How do you grip a surface where greasy and aromatic side chains lie among charged and polar ones? Covering a hydrophobic group releases water, but covering a polar one carries a cost unless it finds a partner. That is our problem on the RNase III domain of Ribonuclease 3 from Chloroflexus aurantiacus.

Here is the target: LAELERAIGITFRDRTLLQTAFMHRSLFNEQPHLLNHLTDNERLEFLGDSVLHFVTTTWLFETFPDQDEATLTNWRAALVSTKGLAECAAQFNLGQYAYLSRGEDNPGGRSRQKLLADLFEALVGAIYLDQG

And here is the starting minibinder, 93 residues with four helices: NDDEEEEKYDKKLLKQLKKELKKAAKKAGFEGGESEEEDVFRFILSKRSKRFGGWDPNFLKLLALMILFAYFGAFDEDADEEHLFRIFQRSRQ

A model of the two together, with the target as the first chain:
């Protein structure tokens, strides 16, 4: 994880947040007892999704004052798409840090678009919480 | 098939955004840098809201890179994703 912090240029104050961002729910579905001291990344993903939408909305609104709401909405959907988020996540190799069940941890599984997009959202959520 | 049509639709939307973003950046005076991608990256960062003033600058640069990947990268087969990543790496100081 120190490699990732260097790549994004952010040093976490609470490294538990960073670690949690990579705790995929499949791990806990297979081993529920881990919930006694760990948590999955779904709440961070939920938060990160909102952060991405807020920033994208604000940026579009301010950058393109002459565009109507329908156009801005369509652009936001394309910018915050699973495919677009997965590309960002892949460039940072986020899949290699994921904690997965044995069934999910297969060749190519760490490169799935949905997984990568979810990891990027969770990472964004973790950064947002830690920076404040 | 539906997957190919959805991908083509996203590419059309992002090409439209690319055109408008390029126009906006040029109108704002962002031109003449080492590359068009770098000019657009600087423009994206210049438009951040006052509401982001307390946010980590590198976090804002990461979000701008996401926009660049959508603008030049993930949906354009000719895109040089390593070039976009290098722009981000240089910007981190």

Nothing here is measured: the structures are computed, and every effect on binding is a judgement of a predicted interface. We compare each mutant with the best design so far, the incumbent.

We begin with Y9Q, which is predicted to bind about as well as the start. Tyr9, on binder helix 1, only grazes the target's Asn74, and glutamine finds no steady partner, so there seems little to lose.

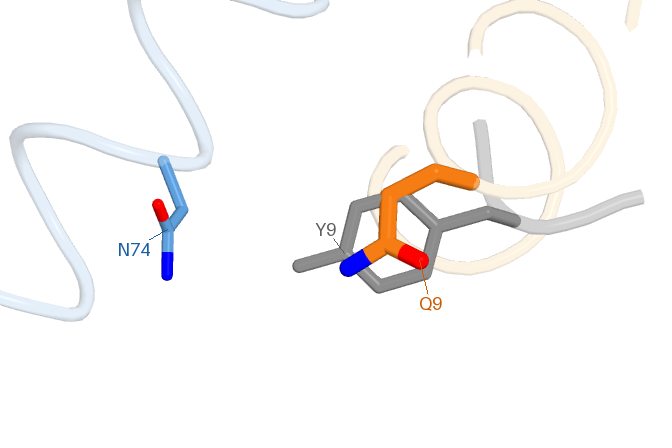
Y9Q beside target Asn74, with the old side chain gray, the new one orange and the target blue. Here and below, any dashes link polar atoms that lie close in one sampled model; the text counts only contacts that most of the models share.

E7D+A70V+R92L ties in silico. The shorter Asp7 keeps the salt bridge to target Lys83, and Val70, on helix 3, reaches target Gly84 as well as Leu79. On helix 4, Leu92 trades arginine's hydrogen bonds to the target backbone for contact with target Gly9.

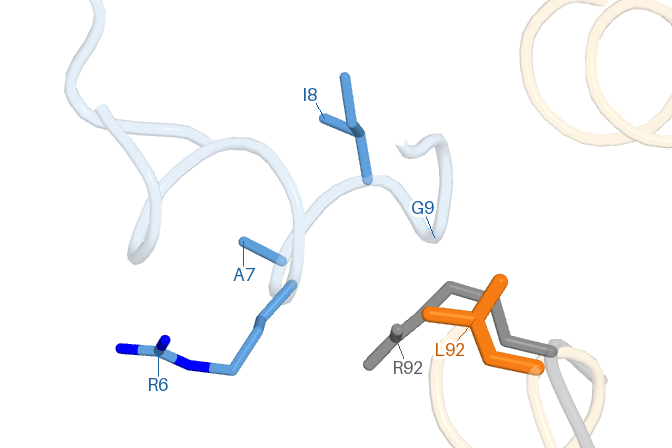
R92L with target Arg6, Ala7, Ile8 and Gly9.

L14W+K47I+N58Q is predicted to bind worse. The binder's Trp14 and Ile47 add contact with target Leu79 and Trp59, respectively, but its longer Gln58 loses the hydrogen bond to target Gly9, and its Ala70 leaves Leu79. We cannot separate these effects.

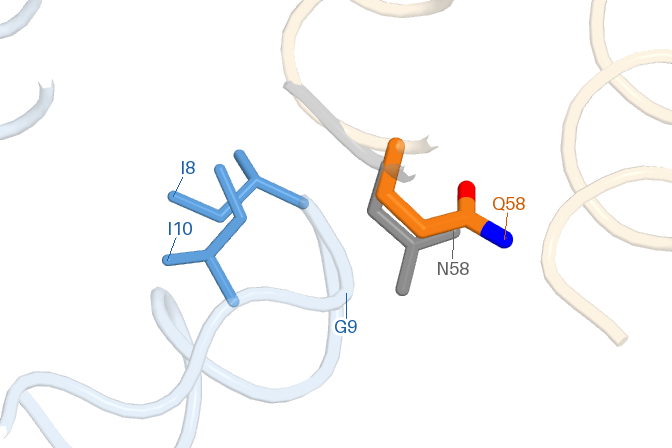
N58Q with target Ile8, Gly9 and Ile10.

F75Y leaves predicted binding essentially unchanged. This binder loop position had no steady partner, whereas tyrosine hydrogen-bonds to target Ser81 and leans on Lys83. Perhaps the new bond merely replaces one to water.

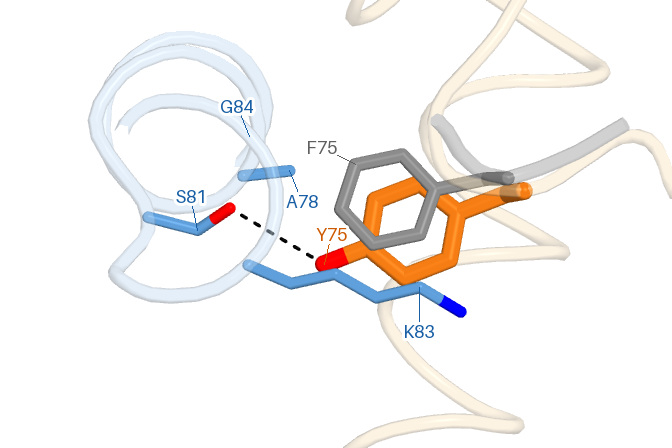
F75Y with target Ala78, Ser81, Lys83 and Gly84.

D56N+M66F+E81P comes out level in silico. The binder's Asn56 gains hydrogen bonds to target Gln131, and its Phe66 keeps methionine's hydrophobic neighbours while adding target Val80. Pro81 removes a binder acid near target Glu87. These plausible gains bring no net advantage.

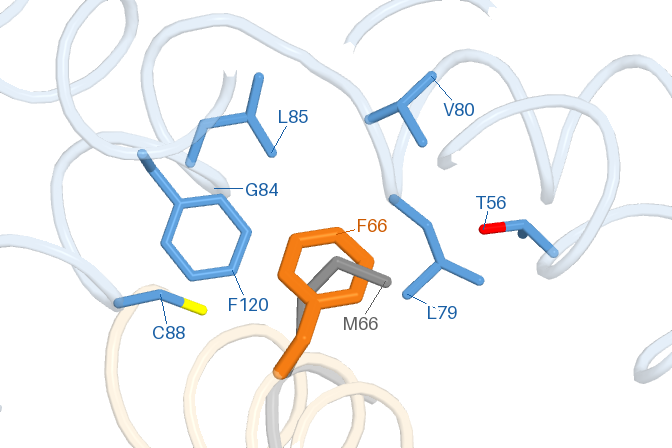
M66F amid target residues including Val80, Leu85, Cys88 and Phe120.

A70V+E81P+R92L also matches the incumbent in the predictions. The binder's Val70 again reaches target Gly84, and the like-charge pairing disappears. However, its Leu92 touches only target Gly9, and its Trp55 leaves target Val51 and Tyr128, possibly cancelling any benefit.

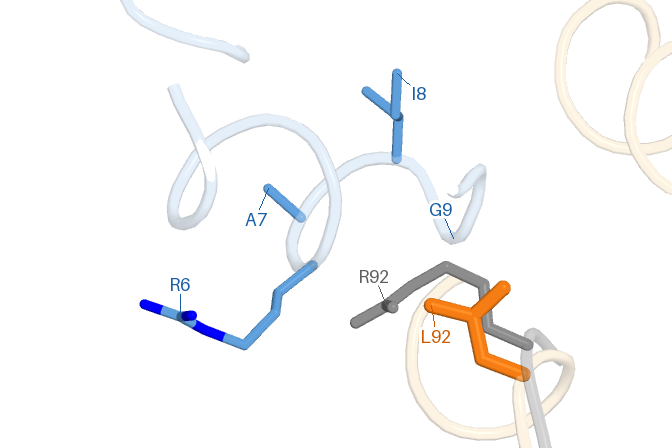
R92L alongside target Arg6 through Gly9.

I44V+F59R+F88K underperforms in silico. The binder's Phe59 lay against target Val124, Ile127 and Tyr128; arginine gains a backbone hydrogen bond but loses Val124. Lys88 gives up aromatic packing against target Ile8 and Phe92 for a bond to Gln91. The binder's Val44 loses a backbone bond to target Trp59, and the whole binder shifts. Putting charges on hydrophobic surface is the likely problem.

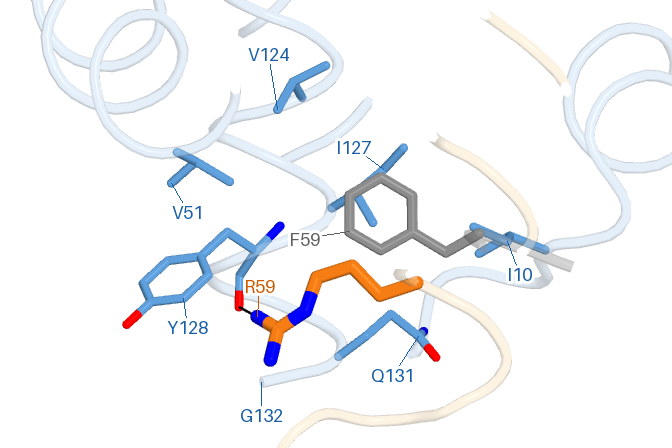
F59R with target residues including Val124, Ile127 and Tyr128.

Q89L makes no appreciable difference to predicted binding. Polar or greasy, this helix 4 side chain only brushes target Ala7.

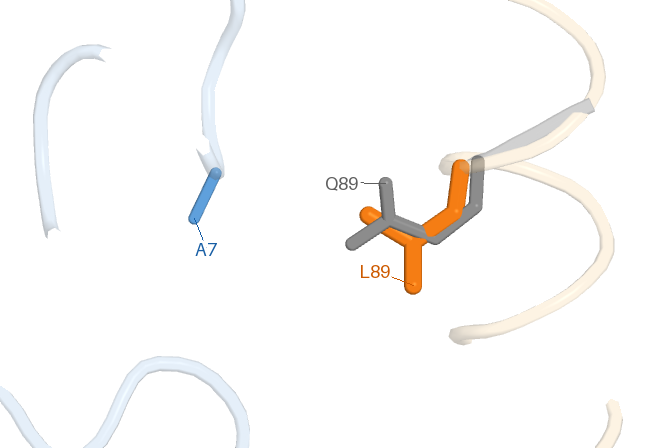
Q89L beside target Ala7.

L13A+D56S+N58R is another computed draw. Ala13 gives up leucine's packing against target Asn74 and Ala78, while its backbone bonds to target Trp75. The binder's Ser56 stays peripheral, and its Arg58 preserves the hydrogen bond to target Gly9 while reaching Ile10.

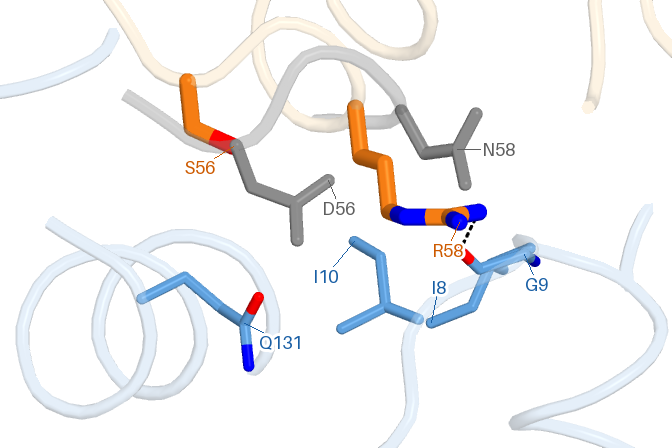
N58R and D56S with target Ile8, Gly9, Ile10 and Gln131.

E20Q+I67N+F69V is predicted to bind worse. The binder's Gln20 keeps glutamate's partners. On helix 3, Asn67 sets a polar amide against target Trp59, and the smaller Val69 exchanges target Gln91 for Phe120. Although the amide makes a hydrogen bond, that probably fails to repay the lost hydrophobic bulk. The start remains our incumbent.

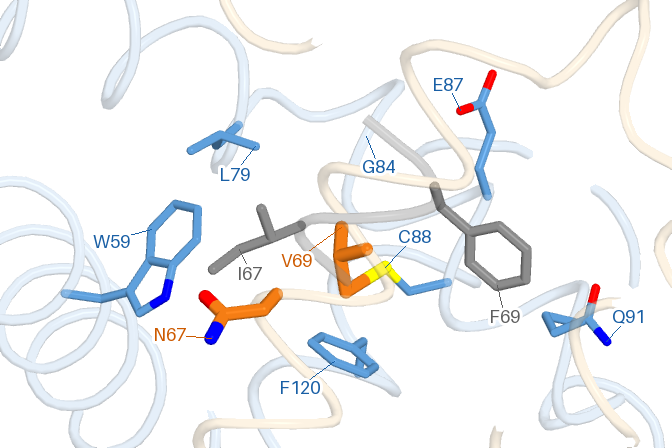
F69V and I67N with target residues including Trp59, Cys88, Gln91 and Phe120.

R48L+L65F+R92L outperforms it in silico by a wide margin. On helix 2, Arg48 hardly reached target Glu62, whereas leucine settles against target Trp59. On helix 3, Phe65 keeps leucine's contact with target Phe92 and spreads onto Cys88 and Gln91. The binder's Leu92 holds target Ile8 without arginine's hydrogen bonds. Broader hydrophobic coverage is a reasonable explanation, though no mutation is isolated. All three carry forward.

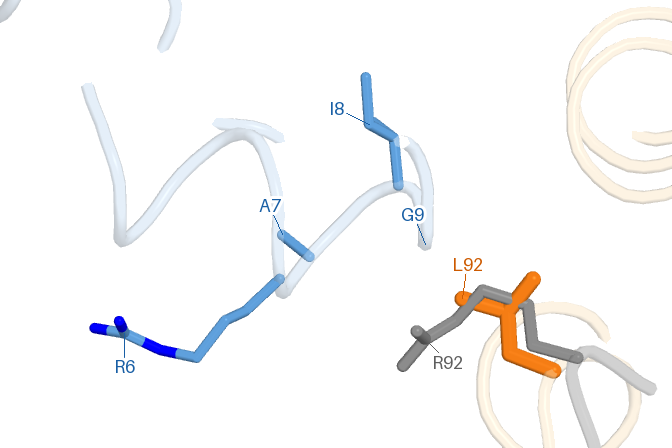
R92L near target Arg6, Ala7, Ile8 and Gly9.

Against this new incumbent, E7D is predicted to bind about equally. The binder's Glu7 now only skims target Lys83, and aspartate makes a salt bridge to it. Such pairs often earn little, since water already solvates both charges well.

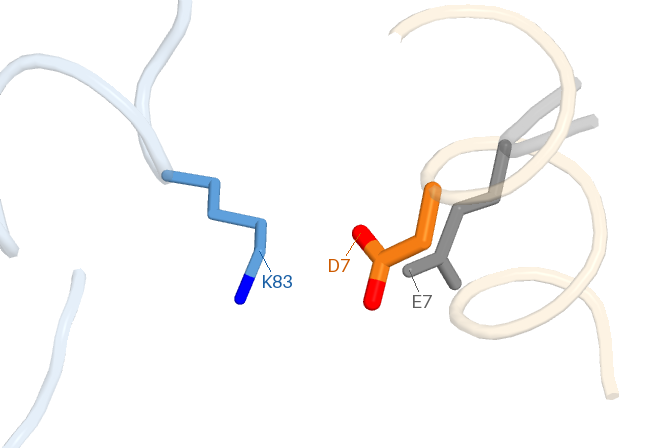
E7D beside target Lys83.

F85W is neutral in silico. The larger ring on helix 4 covers the same target residues, Gln91 and Phe92, so phenylalanine appears sufficient.

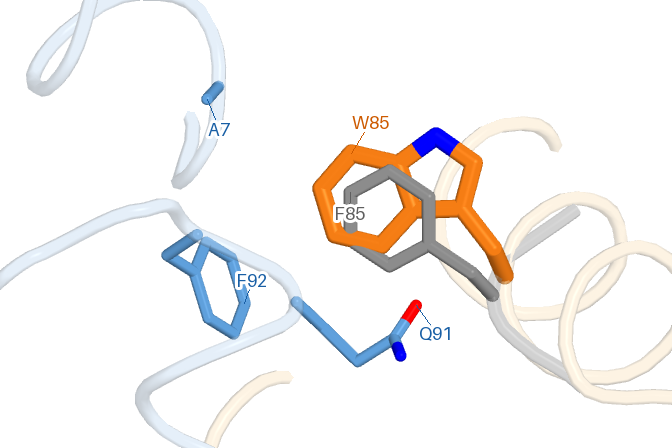
F85W with target Ala7, Gln91 and Phe92.

E7D+A70V+E81Q is predicted to bind better. Val70 adds target Gly84 to alanine's contact with Leu79. Gln81 keeps glutamate's hydrogen bond to target Gln91 while dropping the negative charge beside target Glu87. The binder's Asp7 has no steady contact here, and E7D alone changed little, so snugger packing and reduced repulsion are likelier causes. Yet A70V also appeared in earlier ties, so context may matter. This trio joins the incumbent.

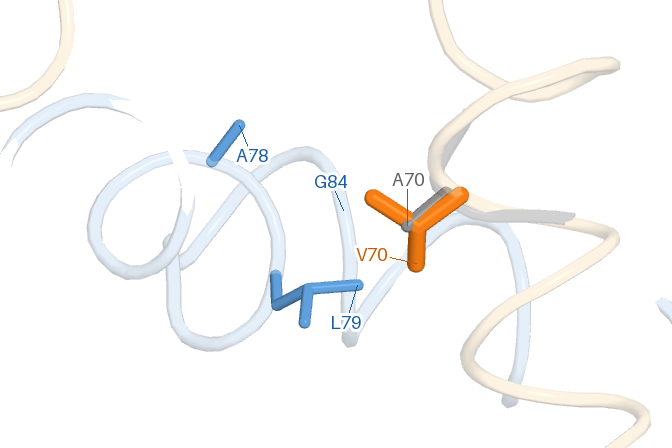
A70V with target Ala78, Leu79 and Gly84.

Y9F+E31D+N58R holds even in the predictions. Unlike the tyrosine, Phe9 rests against target Asn74, Trp75 and Ala78. Binder loop position 31 stays out of contact, and Arg58 touches target Gly9 without asparagine's hydrogen bond. The gains and losses may offset each other.

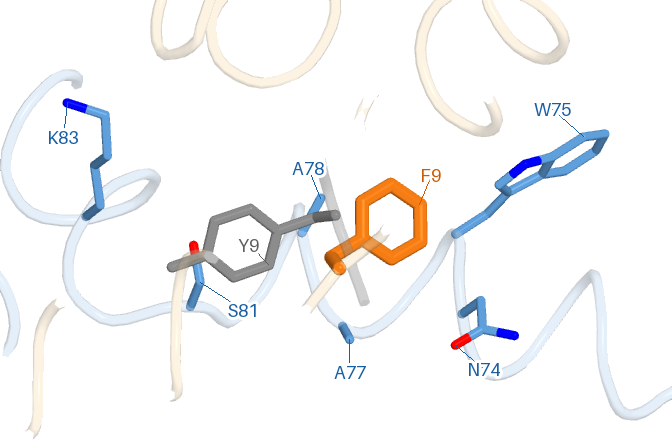
Y9F with target residues including Asn74, Trp75 and Ala78.

F59E+A74Y+F85K underperforms the incumbent in silico. Of phenylalanine's partners, Glu59 retains only target Ile127, while Lys85 loses target Phe92. In the binder loop, Tyr74 touches target Lys83 and Gly84 instead of Glu87. Again, replacing aromatic rings with charges is the probable cost.

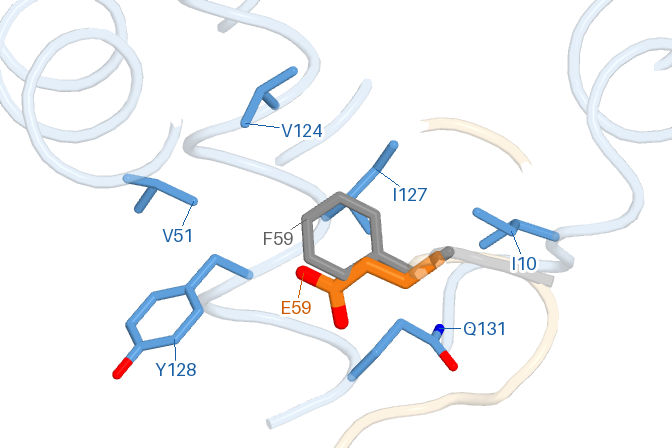
F59E with target residues including Val124, Ile127, Tyr128 and Gln131.

Y71T is predicted to bind better, and it is kept. The helix 3 tyrosine lay against target Trp59 and Leu79 and hydrogen-bonded to the backbone of Trp75; threonine scarcely reaches Leu79. Those losses do not explain the improvement. Perhaps the smaller residue lets helix 1 settle, since its Asp7, Asp10 and Leu13 gain contacts with target Lys83, Ala78 and Trp75, respectively.

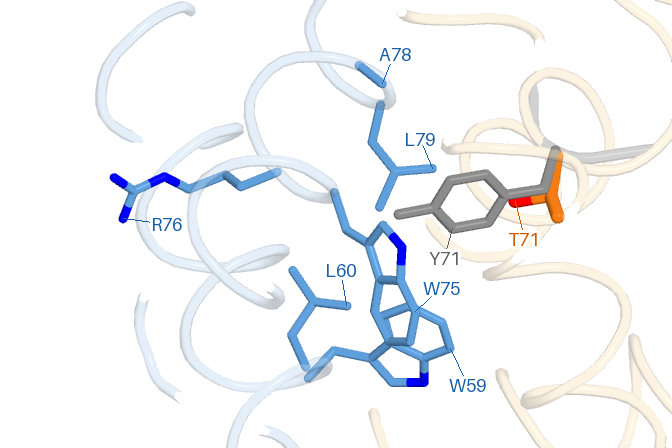
Y71T with target residues including Trp59, Trp75 and Leu79.

That gives us the best design overall, E7D+R48L+L65F+A70V+Y71T+E81Q+R92L. It has a confidently modelled interface and is predicted to bind far better than the start.

Here is its sequence: NDDEEEDKYDKKLLKQLKKELKKAAKKAGFEGGESEEEDVFRFILSKLSKRFGGWDPNFLKLLAFMILFVTFGAFDEDADQEHLFRIFQRSLQ

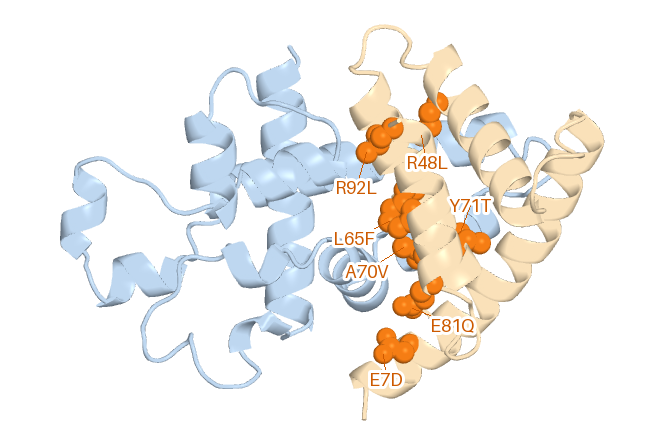
The final complex, with the target pale blue, the binder pale orange and side chains that differ from the start as orange spheres.

So what does this target want? The predictions favor a broad hydrophobic face. Binder helix 3 supplies Phe59 for target Val124, Ile127 and Tyr128, then Phe65, Met66 and Phe69 for the region around target Cys88 and Phe92, and a compact Val70 for target Leu79 and Gly84. The binder's Ile44, Leu48 and Ile67 gather around target Trp59, while its helix 1 leucines cover target Phe64, Trp75 and Ala78. Aromatic rings at binder positions 52 and 55 cover target Val55, and those at 85 and 88 meet target Phe92.

Around that face, the predictions favor small threonine over tyrosine at binder position 71 and, in combination, a neutral amide at 81. Extra peripheral hydrogen bonds and salt bridges earn little alone. What they disfavor, always judging from combined mutations, is charge in place of the binder's rings at 59, 85 and 88, and a polar residue at 67 together with a smaller one at 69.